Biochemist: The target is an anti-sigma factor antagonist from Actinomycetes: MTDSDLHLDIVETRGPLAVAAVRGEMDLHTTADFYPRATALIDDHPHVILDLSGITFCDSSGLNTLLRLRRHADENGGRLTLAAPTDRVMHILRLTGIDTVFPLYADVTEARAAQPPRPS

The starting nanobody, numbered sequentially, is: QVQLVESGGGLVQAGGSLRLSCAASGYTSSIFTMGWYRQAPGKERELVAGIITGGDSTYYADSVKGRFTISRDNAKNTVYLQMNSLKPEDTAVYYCAAFLRSSLPEPYWGQGTQVTVSS

Structural biologist: Every structure and binding outcome here is predicted rather than measured.

Biochemist: The first step is I to Y at position 52, in the binder's CDR2. The isoleucine rests against target S60, L63, N64 and L67. Better, worse or a tie?

Structural biologist: Far worse, as predicted. No reliable pose emerges, perhaps because the ring is too bulky here. The starting design remains our template.

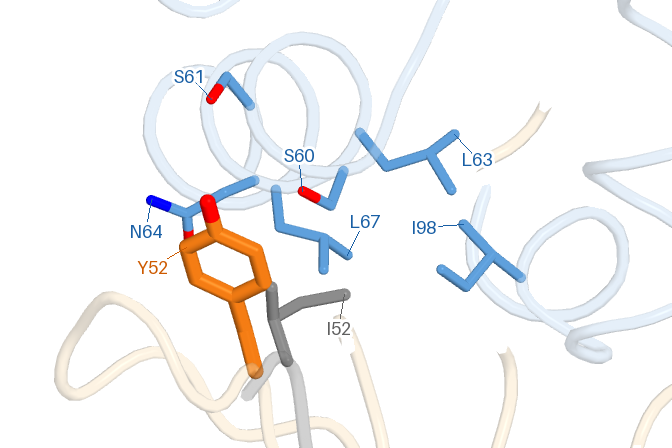
I to Y at 52 near target S60, L63, N64 and L67, with the old side chain gray, the new orange and target residues blue. The close-ups each come from a single predicted structure, whose polar contacts are dashed; the text follows the consensus of the predictions, so the two can differ.

Biochemist: Binder S57, also in CDR2, hydrogen-bonds to target N64 and touches L67. Can I order S to Y at position 57 without losing binding?

Structural biologist: No, predicted binding drops sharply. The complex is too uncertain to interpret, though a large, rigid ring may not fit.

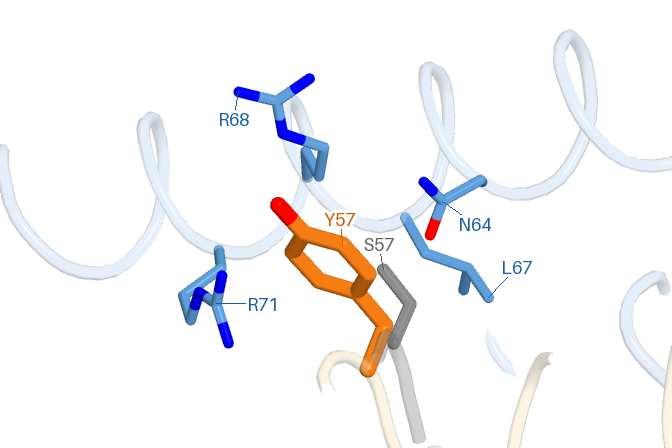
S to Y at 57, with target N64, L67, R68 and R71.

Biochemist: In CDR3, binder F99 lies against target L95 and T96. Does F to Y at position 99 improve affinity?

Structural biologist: No, computed affinity is steady. Tyrosine keeps both contacts and hydrogen-bonds to the L95 backbone. However, binder Y37 loses its bond to the T96 backbone and binder P107 leaves L95, so the changes may cancel. The template keeps phenylalanine.

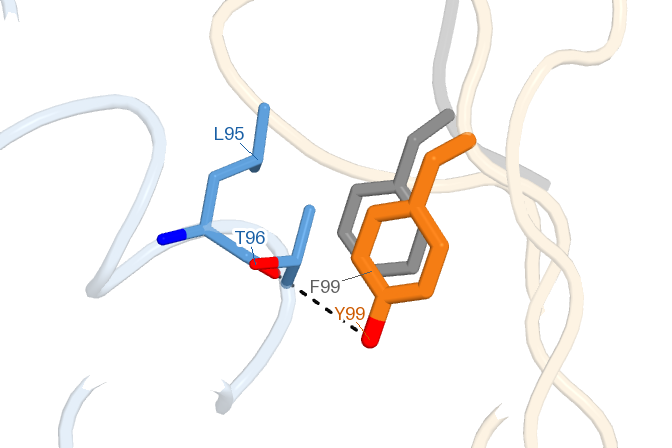
F to Y at 99, with target L95 and T96.

Biochemist: Binder P105, in CDR3, makes no consistent contact. Is binding lost with P to D at position 105?

Structural biologist: No, the prediction is a gain. Aspartate hydrogen-bonds to target H91, while binder S102 leaves target I92. The new bond probably helps, and removing proline may let the loop settle differently. This becomes the template.

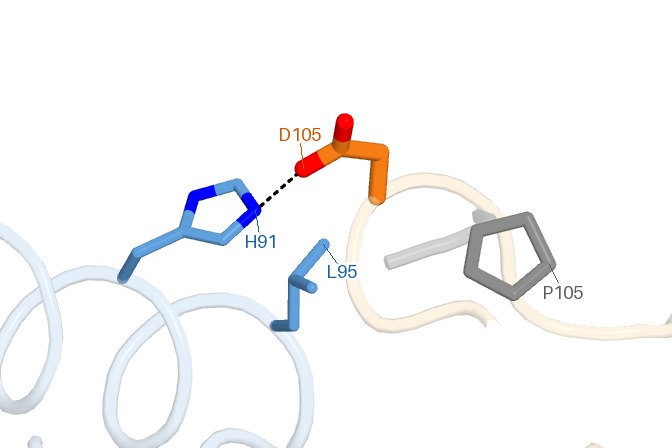
P to D at 105, with target H91 and L95.

Biochemist: Binder Y59, in CDR2, covers target L67, I98 and V101. Does Y to T at position 59 leave binding intact?

Structural biologist: No, modelled binding is severely impaired, with no dependable pose. Threonine is probably too short to span those hydrophobic residues.

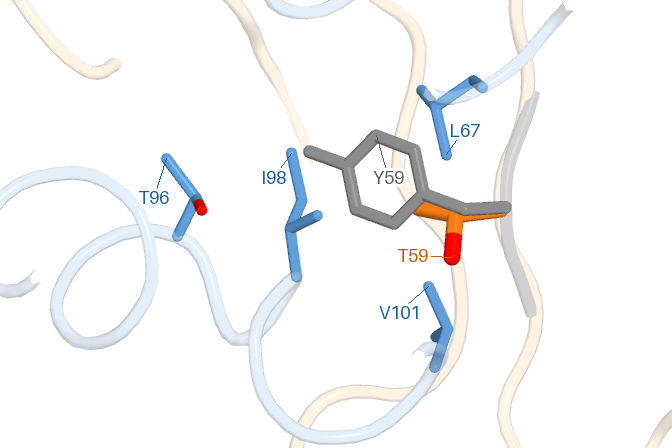
Y to T at 59, overlaid on the template's pose by target L67, I98 and V101.

Biochemist: In this template, binder I52 touches target N64 and L67. Is binding enhanced by I to E at position 52?

Structural biologist: No, it is predicted to diminish. Glutamate keeps N64 but leaves L67, and binder S57 loses its bond to N64. Binder R101 gains a backbone hydrogen bond with target S60, and binder L104 meets target D59, but these apparently cannot compensate. A charge is a poor partner for leucine.

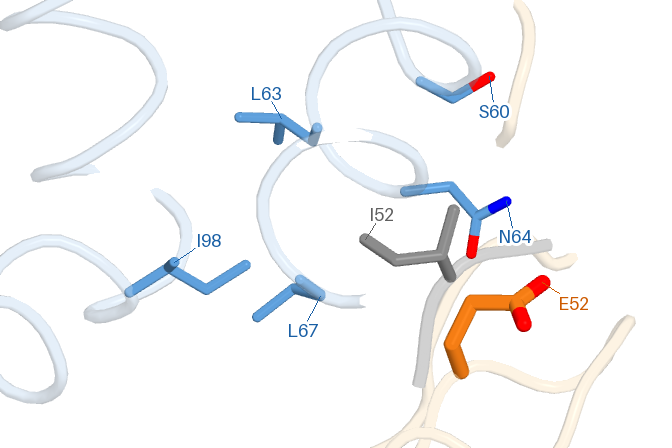
I to E at 52, with target N64 and L67.

Biochemist: How would you tag Y to P at position 59, replacing the ring that contacts target L67, I98 and V101?

Structural biologist: Far worse in the prediction, without a credible pose. Proline lacks tyrosine's reach and may also distort the binder's strand.

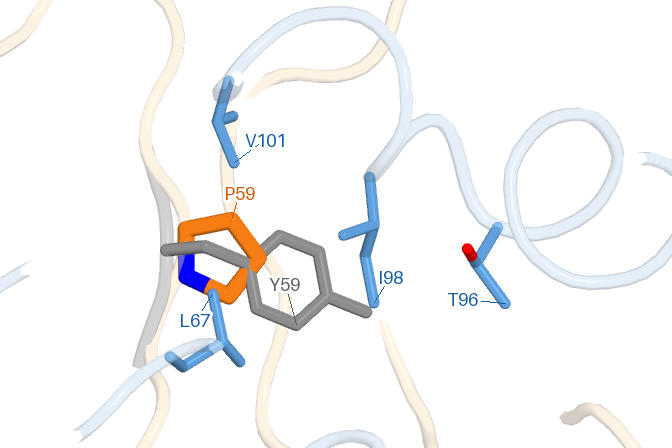
Y to P at 59, overlaid on the template's pose by target L67, I98 and V101.

Biochemist: Is I to S at position 52 safe to order, given isoleucine's contacts with target N64 and L67?

Structural biologist: No, binding likely drops in the model. Serine hydrogen-bonds to N64, and binder D105 forms a salt bridge with target R88. Neither seems to replace the lost packing against L67.

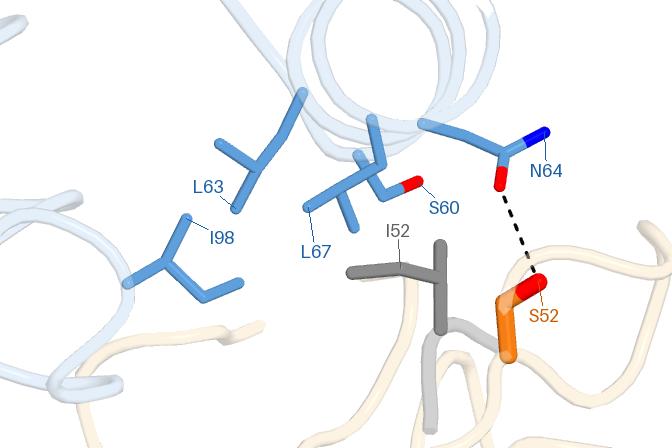
I to S at 52, with target N64 and L67.

Biochemist: Binder G55, in CDR2, only grazes target N64. Does G to R at position 55 raise affinity?

Structural biologist: No, predicted affinity falls. Arginine does lie against N64, so the contacts don't explain the loss. The loop may need glycine's flexibility.

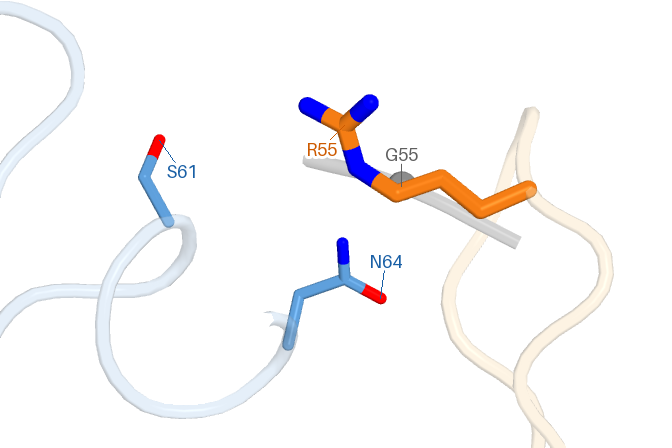
G to R at 55, with target S61 and N64.

Biochemist: Binder R101, in CDR3, has no stable partner on the target. Is binding lost with R to K at position 101?

Structural biologist: No, it is preserved in the model. Lysine keeps the charge and just brushes target S60, which probably changes little. Arginine stays.

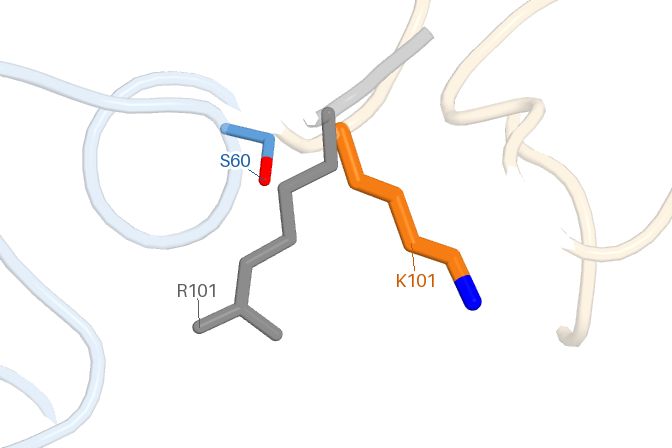
R to K at 101, with target S60.

Biochemist: Does binding survive Y to E at position 59, where tyrosine sits on target L67, I98 and V101?

Structural biologist: No, the predicted loss is large, and no pose is convincing. Trading a broad ring for a carboxylate presumably suits this oily patch badly.

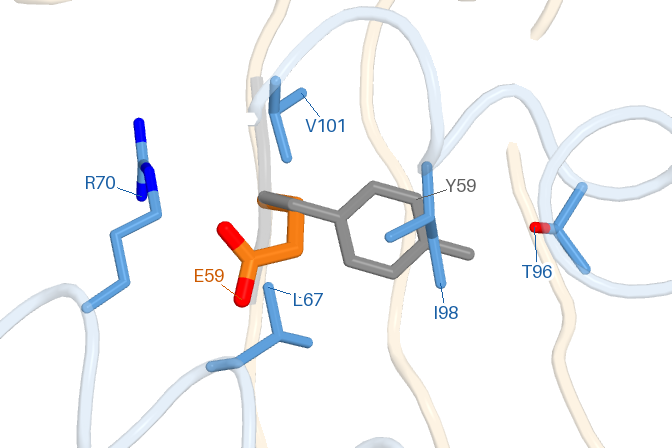
Y to E at 59, overlaid on the template's pose by target L67, R70, I98 and V101.

Biochemist: Does I to N at position 52 enhance binding over isoleucine, with its contacts to target N64 and L67?

Structural biologist: No, computed binding is diminished. As with serine, a hydrogen bond to N64 forms and binder D105 pairs with target R88, but the L67 contact goes. Similar size seems insufficient without hydrophobicity.

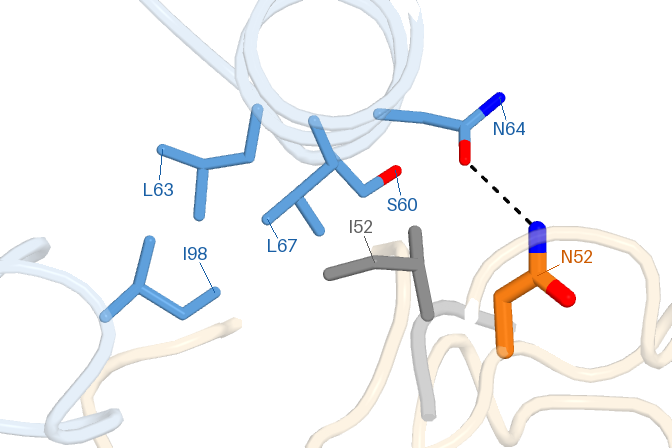
I to N at 52, with target N64 and L67.

Biochemist: Y to G at position 59 removes the side chain facing target L67, I98 and V101. Better, worse or a tie?

Structural biologist: The prediction is far worse. Glycine barely reaches target T100 and V101, and the binder shifts. Its Y37 moves its backbone bond from target T96 to L95, its I52 meets target I98, and its S57 loses the bond to target N64. The tyrosine at 59 appears to anchor the pose.

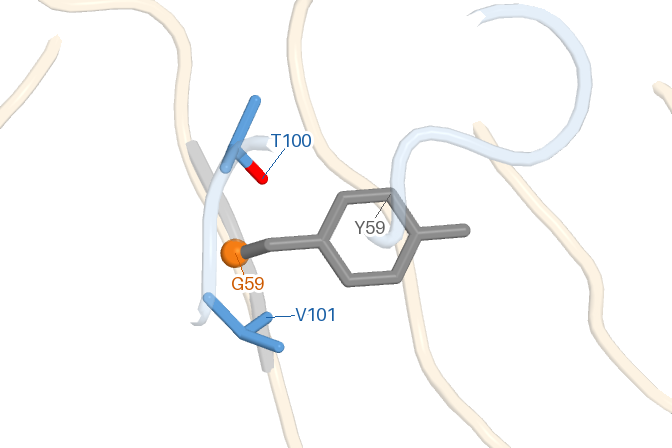
Y to G at 59, with target T100 and V101.

Biochemist: Binder D56, in CDR2, has no persistent contact. Can I order D to E at position 56 without a loss?

Structural biologist: Yes, predicted binding holds steady. The longer acid only skims target N64, probably too lightly to matter. The template keeps aspartate.

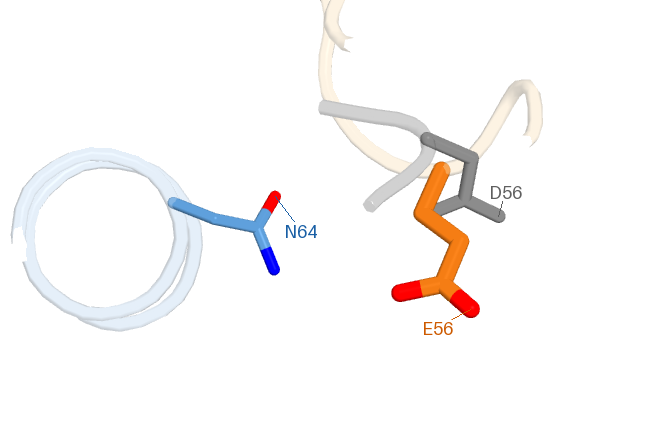
D to E at 56, with target N64.

Biochemist: Binder S57 bonds to target N64 and touches L67. Does S to I at position 57 improve affinity?

Structural biologist: Yes, modelled affinity improves. Isoleucine gives up the hydrogen bond but nestles against target L67, R68 and R71. Arginine stems are nonpolar, and a compact branched side chain likely fits them where tyrosine's ring does not. This is the new template, with D105 retained.

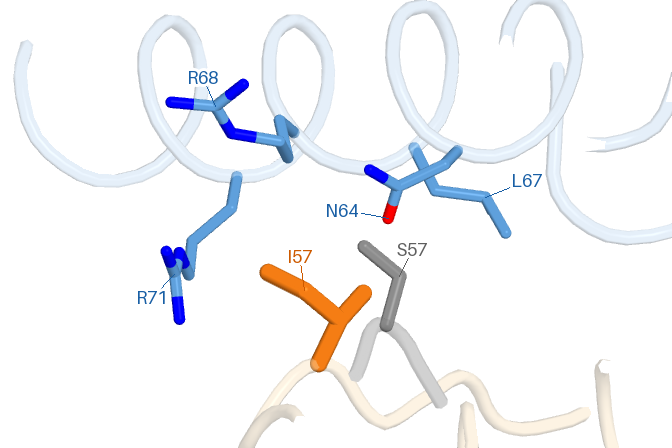
S to I at 57, with target N64, L67, R68 and R71.

Biochemist: On this template, is binding lost with I to Y at position 52? Isoleucine still contacts target N64 and L67.

Structural biologist: Yes, predicted binding declines steeply. Tyrosine lies against N64 and hydrogen-bonds to it, but leaves L67. Its ring probably cannot take isoleucine's place against that leucine.

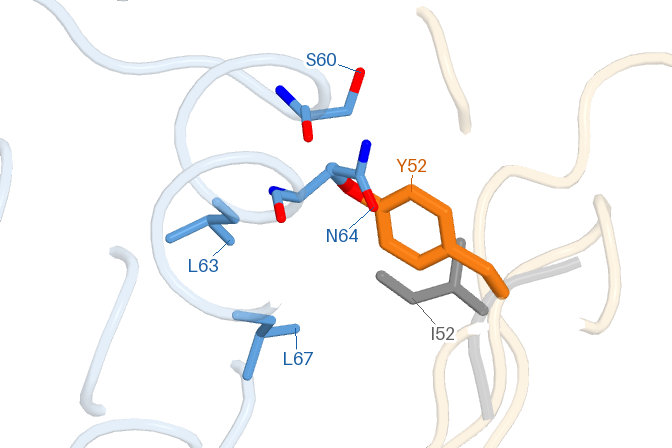
I to Y at 52, with target S60, L63, N64 and L67.

Biochemist: Binder T33, in CDR1, makes no lasting contact. Does T to Y at position 33 leave binding intact?

Structural biologist: No, computed binding is badly impaired. Tyrosine hardly touches target T96, and binder D105 pairs with target R88. These contacts don't account for the drop, though the ring may crowd neighboring binder residues.

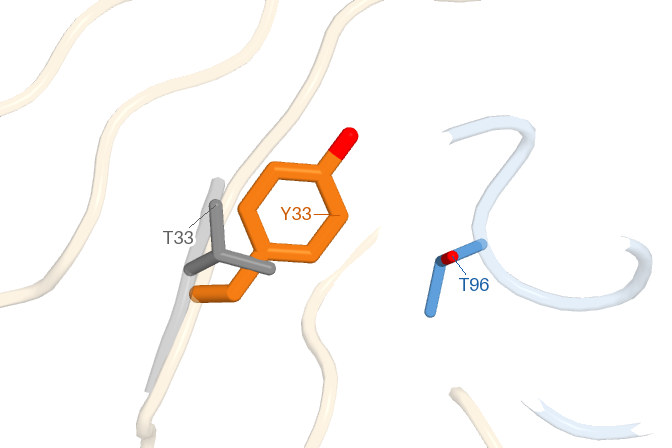
T to Y at 33, with target T96.

Biochemist: Which design comes out best overall?

Structural biologist: The one with two substitutions, P to D at position 105 and S to I at position 57. It is predicted to bind far better than the start, with moderate confidence in the interface. Its sequence is: QVQLVESGGGLVQAGGSLRLSCAASGYTSSIFTMGWYRQAPGKERELVAGIITGGDITYYADSVKGRFTISRDNAKNTVYLQMNSLKPEDTAVYYCAAFLRSSLDEPYWGQGTQVTVSS

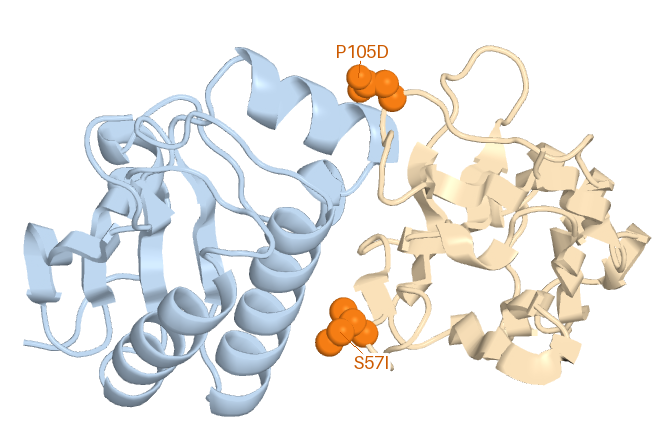
The final complex, with the target pale blue, the binder pale orange and the substituted side chains as orange spheres.

Biochemist: What does this target want from a binder?

Structural biologist: The predictions favor hydrophobic cover around target L67, supplied by three binder positions. Position 59 wants a broad ring like tyrosine, reaching target I98 and V101 too. Positions 52 and 57 want compact, branched, nonpolar side chains like isoleucine.

At binder position 105, aspartate is favored over proline, although in the final model it rests on target L95 without the H91 bond. Position 99 accepts phenylalanine or tyrosine against target L95 and T96, and position 56 accepts either acid, with D56 pairing with target R71 in the final model.

Other contacts go untested by substitution. Binder F32 and L104 share target S60 and L63, while framework Y37 and L47 hold target T96 and G97. Binder K65 sits near target R70, a possible repulsion.

The predictions argue against tyrosine at binder positions 33, 52 and 57, arginine at 55, and small or acidic residues at 59. They also disfavor giving up packing on target L67 for a hydrogen bond to N64.